# A Nanobody Against an ArsR Family Regulator

The target is a bacterial transcriptional regulator of the ArsR family.

Target sequence: MAKALDPHCRAFQSAIDLLARPWTGLILGLLQGGPLRFSELEERAQGVGAKTLSARLKELEARDVVARHVEAGPPVRVRYALTPRGQAFEGVAAAIERWGRVLVAEEAGPRAKTR

Starting nanobody: QVQLQESGGGLVAAGGSLRLSCAASGNTDSIYYEGWYRQAPGKERELVASINTGGRAFYADSVKGRFTISRDNAKNTVYLAMASLKPEDTAVYYCAAATRERSTGGNHSYKVTMYWGQGTQVTVSS

The predicted pose of the binder on its target:
Amino acid sequence: MAKALDPHCRAFQSAIDLLARPWTGLILGLLQGGPLRFSELEERAQGVGAKTLSARLKELEARDVVARHVEAGPPVRVRYALTPRGQAFEGVAAAIERWGRVLVAEEAGPRAKTR
Amino acid sequence: QVQLQESGGGLVAAGGSLRLSCAASGNTDSIYYEGWYRQAPGKERELVASINTGGRAFYADSVKGRFTISRDNAKNTVYLAMASLKPEDTAVYYCAAATRERSTGGNHSYKVTMYWGQGTQVTVSS
Repeated sequence: MAKALDPHCRAFQSAIDLLARPWTGLILGLLQGGPLRFSELEERAQGVGAKTLSARLKELEARDVVARHVEAGPPVRVRYALTPRGQAFEGVAAAIERWGRVLVAEEAGPRAKTR
Repeated sequence: QVQLQESGGGLVAAGGSLRLSCAASGNTDSIYYEGWYRQAPGKERELVASINTGGRAFYADSVKGRFTISRDNAKNTVYLAMASLKPEDTAVYYCAAATRERSTGGNHSYKVTMYWGQGTQVTVSS
């Protein structure tokens, strides 16, 4: 069922569909800090398997959100980086982090002892 | 086409502080990312801290709260202030910059290139 409220429903849904793929938001968030090798992404996204990480990176490359490049120098290395389209996610990433902190903080309840 | 020069490394006691500097020169207008990486013996080079053109800083978990990255745009210089240093911070520290240039091949829109400084040794004694 299409949403009845918003003429921007397709754009919103496209963004949601991208982020709904497991690990995608975390990968984009990690790359906000600059280019990373596959092994660095795998280590920082603890719990993602290499097959899943590879698939997500290929999906993001196909959407021109992530670029893969060969780094000059000894030794030659491959790194993943955000394109300008991918970098535009920065404001969304910040908002998600802020909301996530609210969700985690609510479990500590300041009034646990008042009763 | 970007040259990076680090300075400020050295030997320091555990709990001490150091400030690293990285001056960028050459074709700096296309830099979108600058940062510090480190490499301990026998390990891969790892990201420590970075800063984007908007001034937003990013840190590895192992250094959060102890290290601060900053940028002086007038001098094209990035700093890494390191406090509460631990022996496990011992490494060669490399300044890095990434540029993006429009690509003419295939469906990919950009080519990203990383540039590196020569590195500066930081040694933290116990």

The site spans the target's Gly33–Gly34–Pro35 turn, strands bearing His69, Glu71, Arg79 and Ala81, and a helix running from Pro84 past Glu90. Numbering is sequential along each chain, not by an antibody scheme. All structures here are computed, and every effect on binding is a prediction drawn from them.

Each round mutates the nanobody and compares the result with the incumbent, the best design so far.

## Round 1: M114W

Met114 in CDR3 packs against the target's Pro35, Glu71 and Arg79. With tryptophan here, the design ranks lower. No reliable pose emerges, perhaps because the rigid indole cannot fit where a flexible chain does.

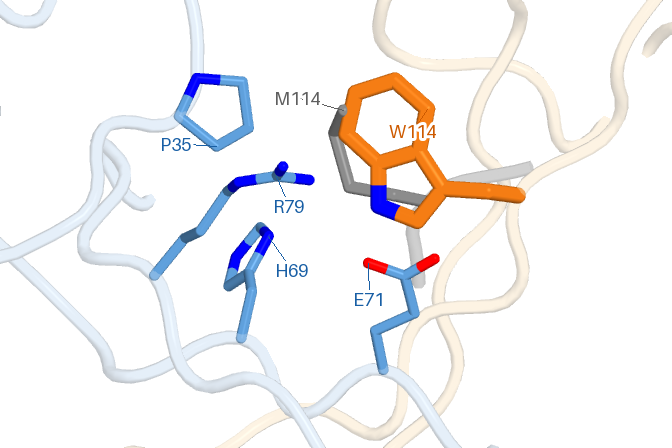
M114W beside target Pro35, His69, Glu71 and Arg79, with the old side chain gray, the new one orange and the target blue. Here and below, any dashes link polar atoms that lie close in one sampled model; the description keeps to bonds found in a majority of the models.

## Round 2: S109G

Ser109 in CDR3 only grazes the target's Asp64. Glycine leaves the ranking essentially unchanged. It too skims Asp64, suggesting that the hydroxyl contributes little.

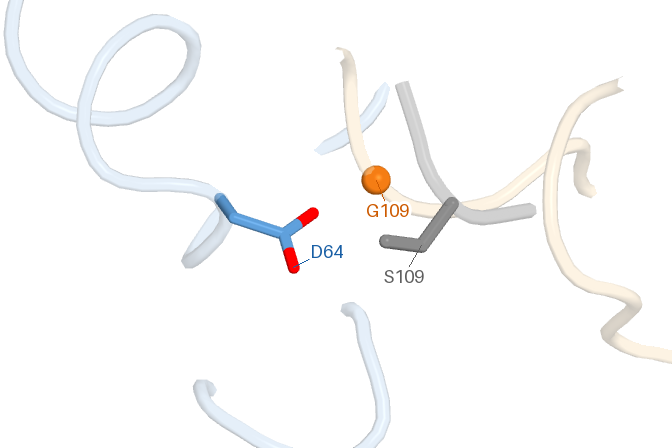
S109G near target Asp64.

## Round 3: R56M + V112T

Arg56 in CDR2 forms salt bridges with target Glu90 and Glu97, while Val112 in CDR3 packs on His69 and Ala81. The pair is predicted to weaken binding greatly. The pose becomes uncertain; lost charge pairing or added polarity at 112 could be responsible.

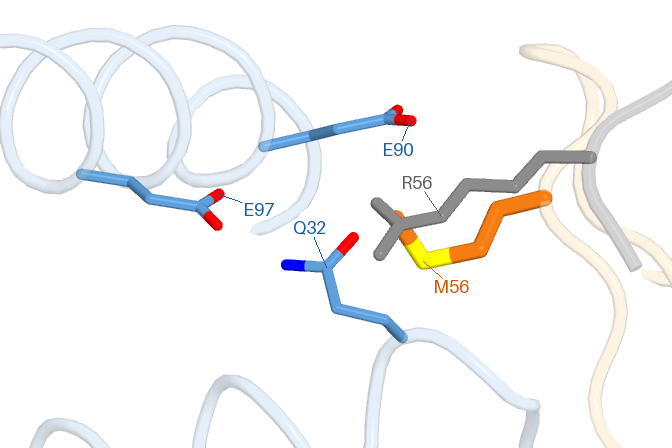
R56M with target Gln32, Glu90 and Glu97.

## Round 4: Y33K + R100K

Tyr33 in CDR1 covers the target's Gly33–Pro35 turn. Arg100 in CDR3 packs on target Pro84 and hydrogen-bonds to Gln87 and the Leu82 backbone. The double lysine variant ranks far lower, with no dependable pose. Lysine may cover the turn poorly, though either mutation could be at fault.

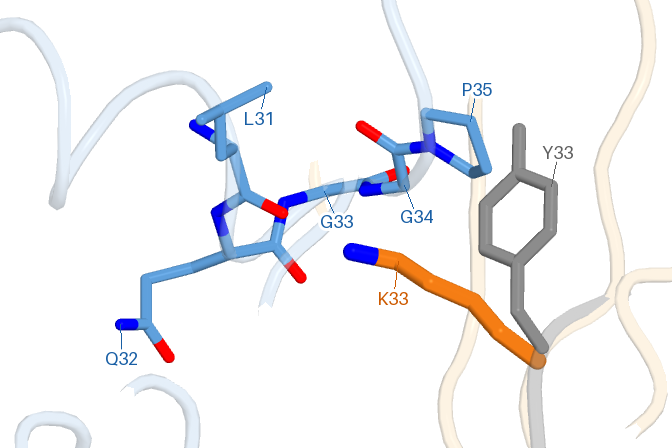
Y33K beside target Leu31 through Pro35, with the variant laid onto the earlier design's pose.

## Round 5: R100Y + V112S

Arg100 again starts against target Leu82, Pro84 and Gln87, and Val112 against His69 and Ala81. This variant ranks about level with the incumbent, which stays. Tyr100 hydrogen-bonds to Asp64 and packs on Thr83 and Pro84, but Ser112 scarcely reaches Ala67 and His69. Gains and losses may cancel.

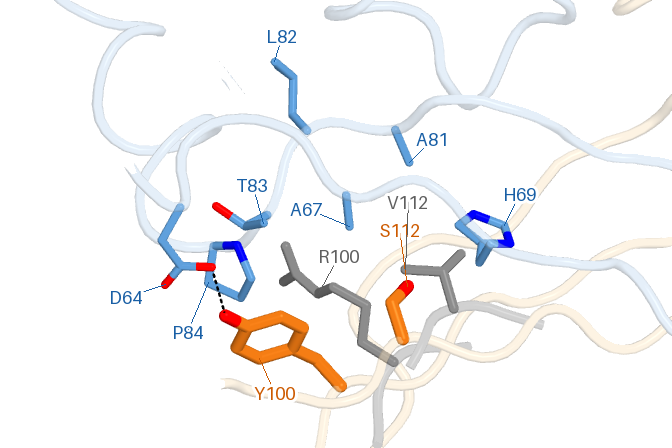
R100Y + V112S amid target Asp64, Ala67, His69 and Ala81 through Pro84.

## Round 6: R56N + F58N

In CDR2, Arg56 pairs with the target's glutamates and Phe58 rests on its Gln32 and Gly33. Two asparagines are predicted to weaken binding. The model settles on no clear pose, possibly because charge and aromatic surface disappear together.

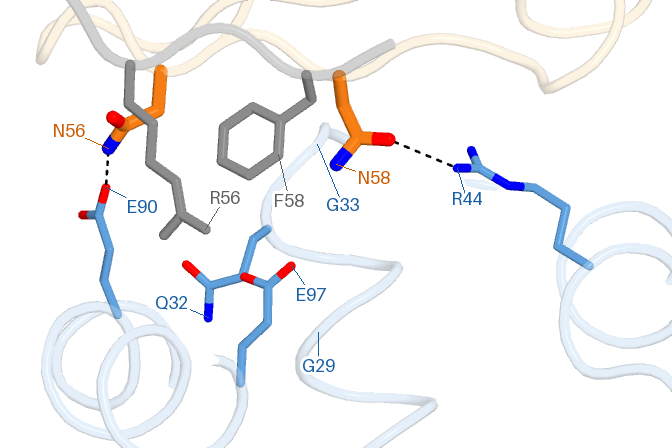
R56N + F58N with target Gln32, Gly33, Glu90 and Glu97.

## Round 7: A98L

Ala98 in CDR3 touches the target's Pro35. The leucine variant ranks higher and becomes the incumbent. Leu98 reaches both Pro35 and Ala81, probably filling spare nonpolar space. The nanobody's Tyr32 gains contacts from target Leu82 to Pro84, although Arg100 loses its hydrogen bonds and Glu44 its salt bridge to target Arg37.

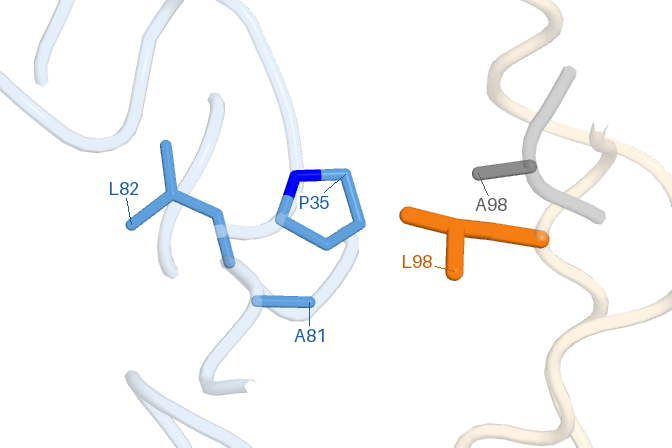
A98L beside target Pro35, Ala81 and Leu82.

## Round 8: F58L + V112L

Phe58 lies on target Gln32 and Gly33, and Val112 now packs on Ala67 and Thr83. Leucine at both positions ranks far lower, and the pose is unresolved. Both sites stay hydrophobic, so shape probably matters at one or both.

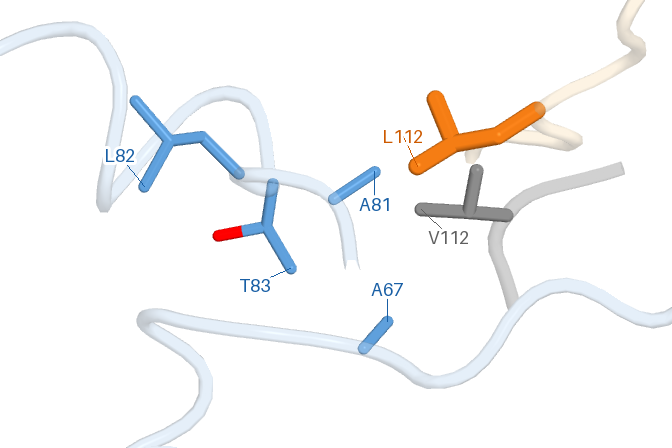
V112L with target Ala67, Ala81, Leu82 and Thr83.

## Round 9: R100Y + M114L

Arg100 now just packs on target Pro84, and Met114 on Pro35 and Arg79. Together these mutations are predicted to strengthen binding, and both carry forward. Tyr100 keeps Pro84 and hydrogen-bonds to Asp64, while Leu114 sits against Pro35 and His69. The new bond, a snugger aliphatic fit or both may explain the gain.

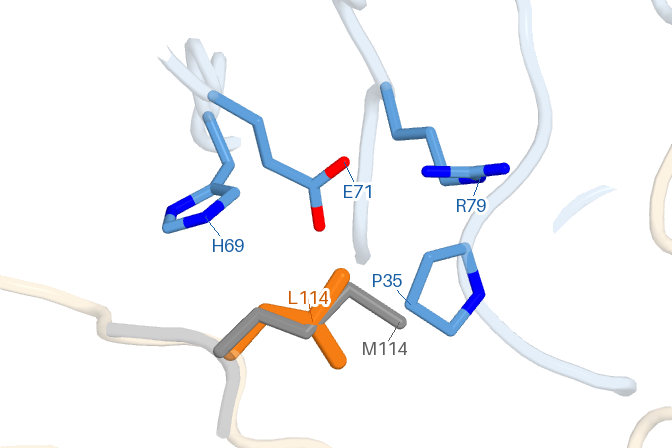
M114L among target Pro35, His69, Glu71 and Arg79.

## Round 10: S50A

Ser50 in CDR2 hydrogen-bonds to the backbone of target Gly33. Alanine ranks lower. It merely brushes Gly33, so the missing hydroxyl bond is the likely cost.

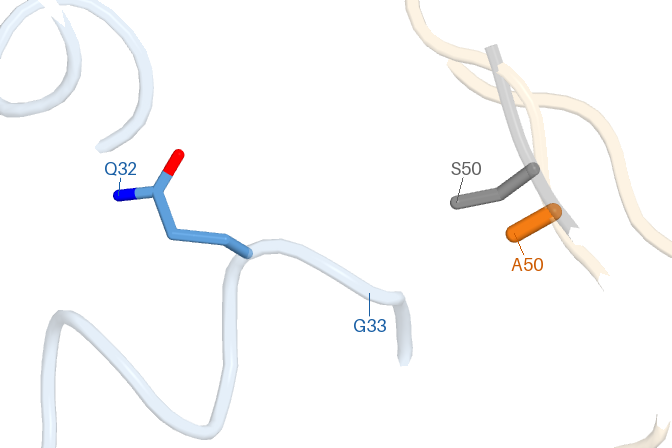
S50A next to target Gln32 and Gly33.

## Round 11: Y32K + L114P

Tyr32 in CDR1 hydrogen-bonds to the target's Leu82 backbone and packs on Thr83, Pro84 and Gln87; Leu114 contacts Pro35 and His69. Predicted binding weakens sharply, leaving no trustworthy pose. Lysine removes the ring and proline may distort CDR3, but their effects cannot be separated.

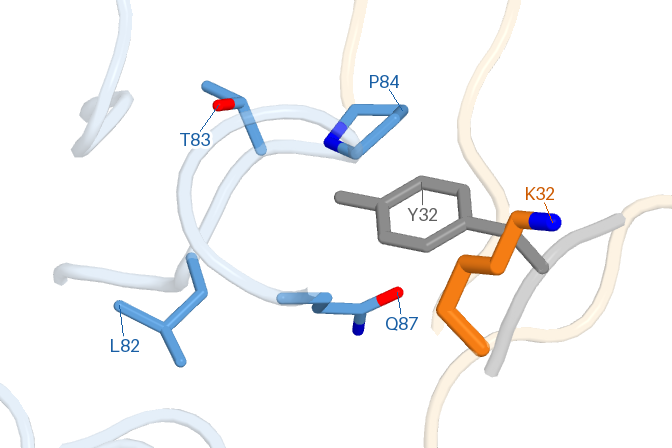
Y32K with target Leu82, Thr83, Pro84 and Gln87.

## Round 12: R56S + Y100G

Arg56 forms a salt bridge with target Glu90, while Tyr100 bonds to Asp64 and packs on Pro84. The smaller pair ranks higher, making a new incumbent. Ser56 hydrogen-bonds to Glu90, and Gly100 hardly meets Pro84. The nanobody's Tyr110 now packs on Thr83 and Pro84 and bonds to Asp64 through its backbone. Glycine may make room for it, though neither mutation is tested alone.

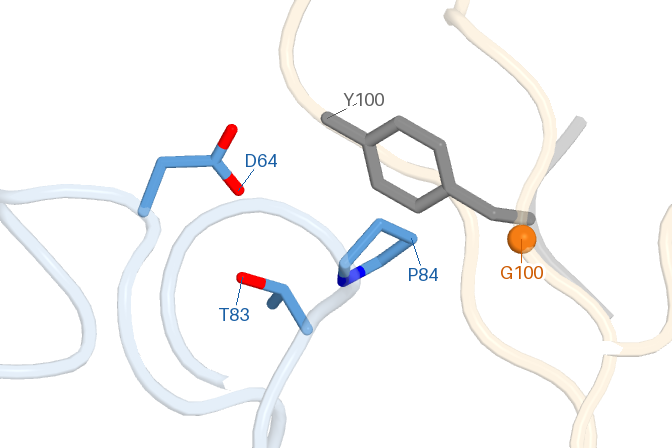
Y100G near target Asp64, Thr83 and Pro84.

## Round 13: L98F

Leu98 sits against target Pro35 and Ala81. Phenylalanine ranks far lower. It touches the same residues, but the nanobody's Trp116 loses its packing on Arg79. That small change hardly explains so large a drop; the ring may be too bulky.

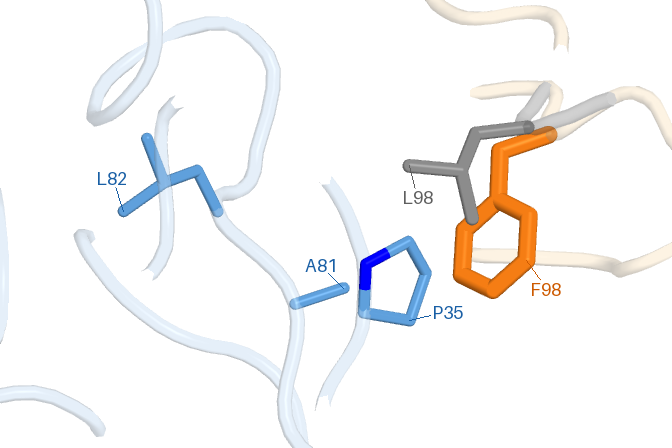
L98F beside target Pro35, Ala81 and Leu82.

## Round 14: Y33W

In the incumbent, Tyr33 makes only glancing contact with target Gln87. Tryptophan is predicted to strengthen binding and is kept. Trp33 covers Gly33, Gly34 and Pro35 and hydrogen-bonds to the Gly33 backbone, while framework Leu47 gains contact with Gly34. Glycines leave the main chain exposed, which plausibly suits a broad ring bearing a donor.

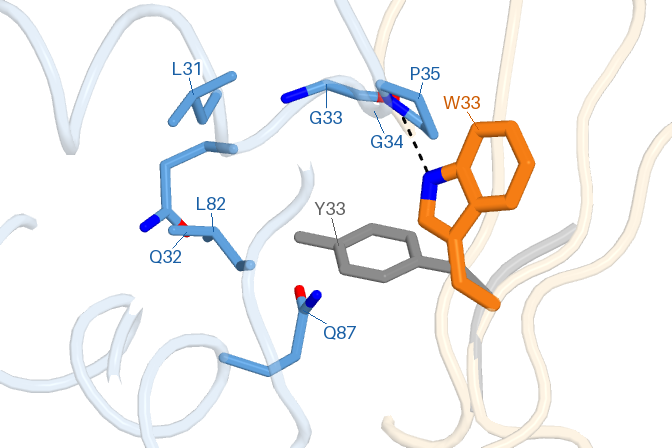
Y33W with target Leu31 through Pro35, Leu82 and Gln87.

## Round 15: S109N

Ser109 remains at the fringe of target Asp64. Asparagine makes no appreciable difference to the ranking, so serine stays. Asn109 does pack on Asp64, but this contact apparently adds little.

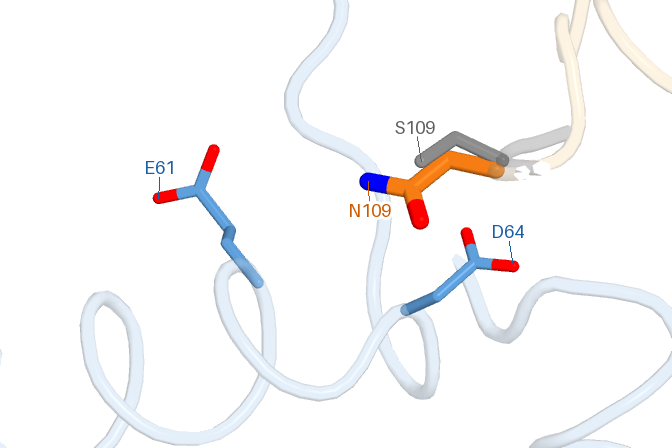
S109N near target Glu61 and Asp64.

## The Resulting Design

The best design comes from round 14 and carries Y33W + R56S + A98L + R100G + M114L. It ranks far higher than the start, with a confidently modeled interface.

Final nanobody: QVQLQESGGGLVAAGGSLRLSCAASGNTDSIYWEGWYRQAPGKERELVASINTGGSAFYADSVKGRFTISRDNAKNTVYLAMASLKPEDTAVYYCAALTGERSTGGNHSYKVTLYWGQGTQVTVSS

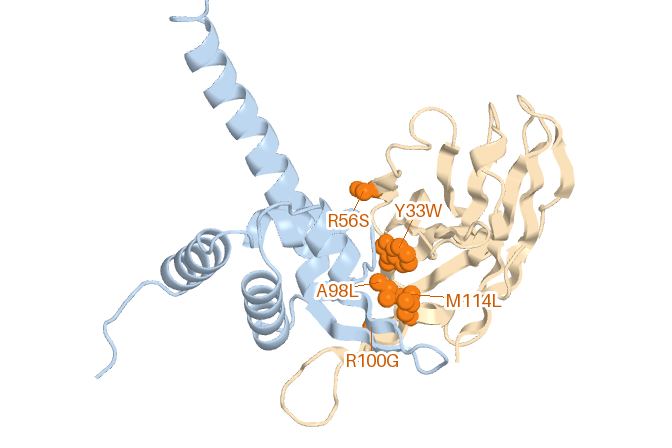
The final complex, with the target pale blue, the nanobody pale orange and side chains that differ from the start as orange spheres.

## What This Target Wants

The predictions favor close coverage of the target's Gly33–Pro35 turn. Nanobody Trp33, Tyr37 and Ser50 hydrogen-bond to its backbone, and Leu47 and Phe58 pack alongside. Medium aliphatic side chains suit the neighboring surface: Leu98 against Pro35 and Ala81, Leu114 against Pro35 and His69, and Val112 against Ala67 and Thr83.

Nanobody Tyr32 and Tyr110 cover target Thr83 and Pro84, with glycine accepted at 100. Polar contacts complete the site: Asn52 and Ser56 bond to target Glu90, Trp116 to Glu71, and Glu44 to Arg77. Position 109 appears indifferent among the residues tried.

The models disfavor phenylalanine at 98, tryptophan at 114 and loss of the hydroxyl at 50. Replacing the rings at 32, 33 or 58 with nonaromatic residues also looks risky, though that evidence comes only from paired mutations.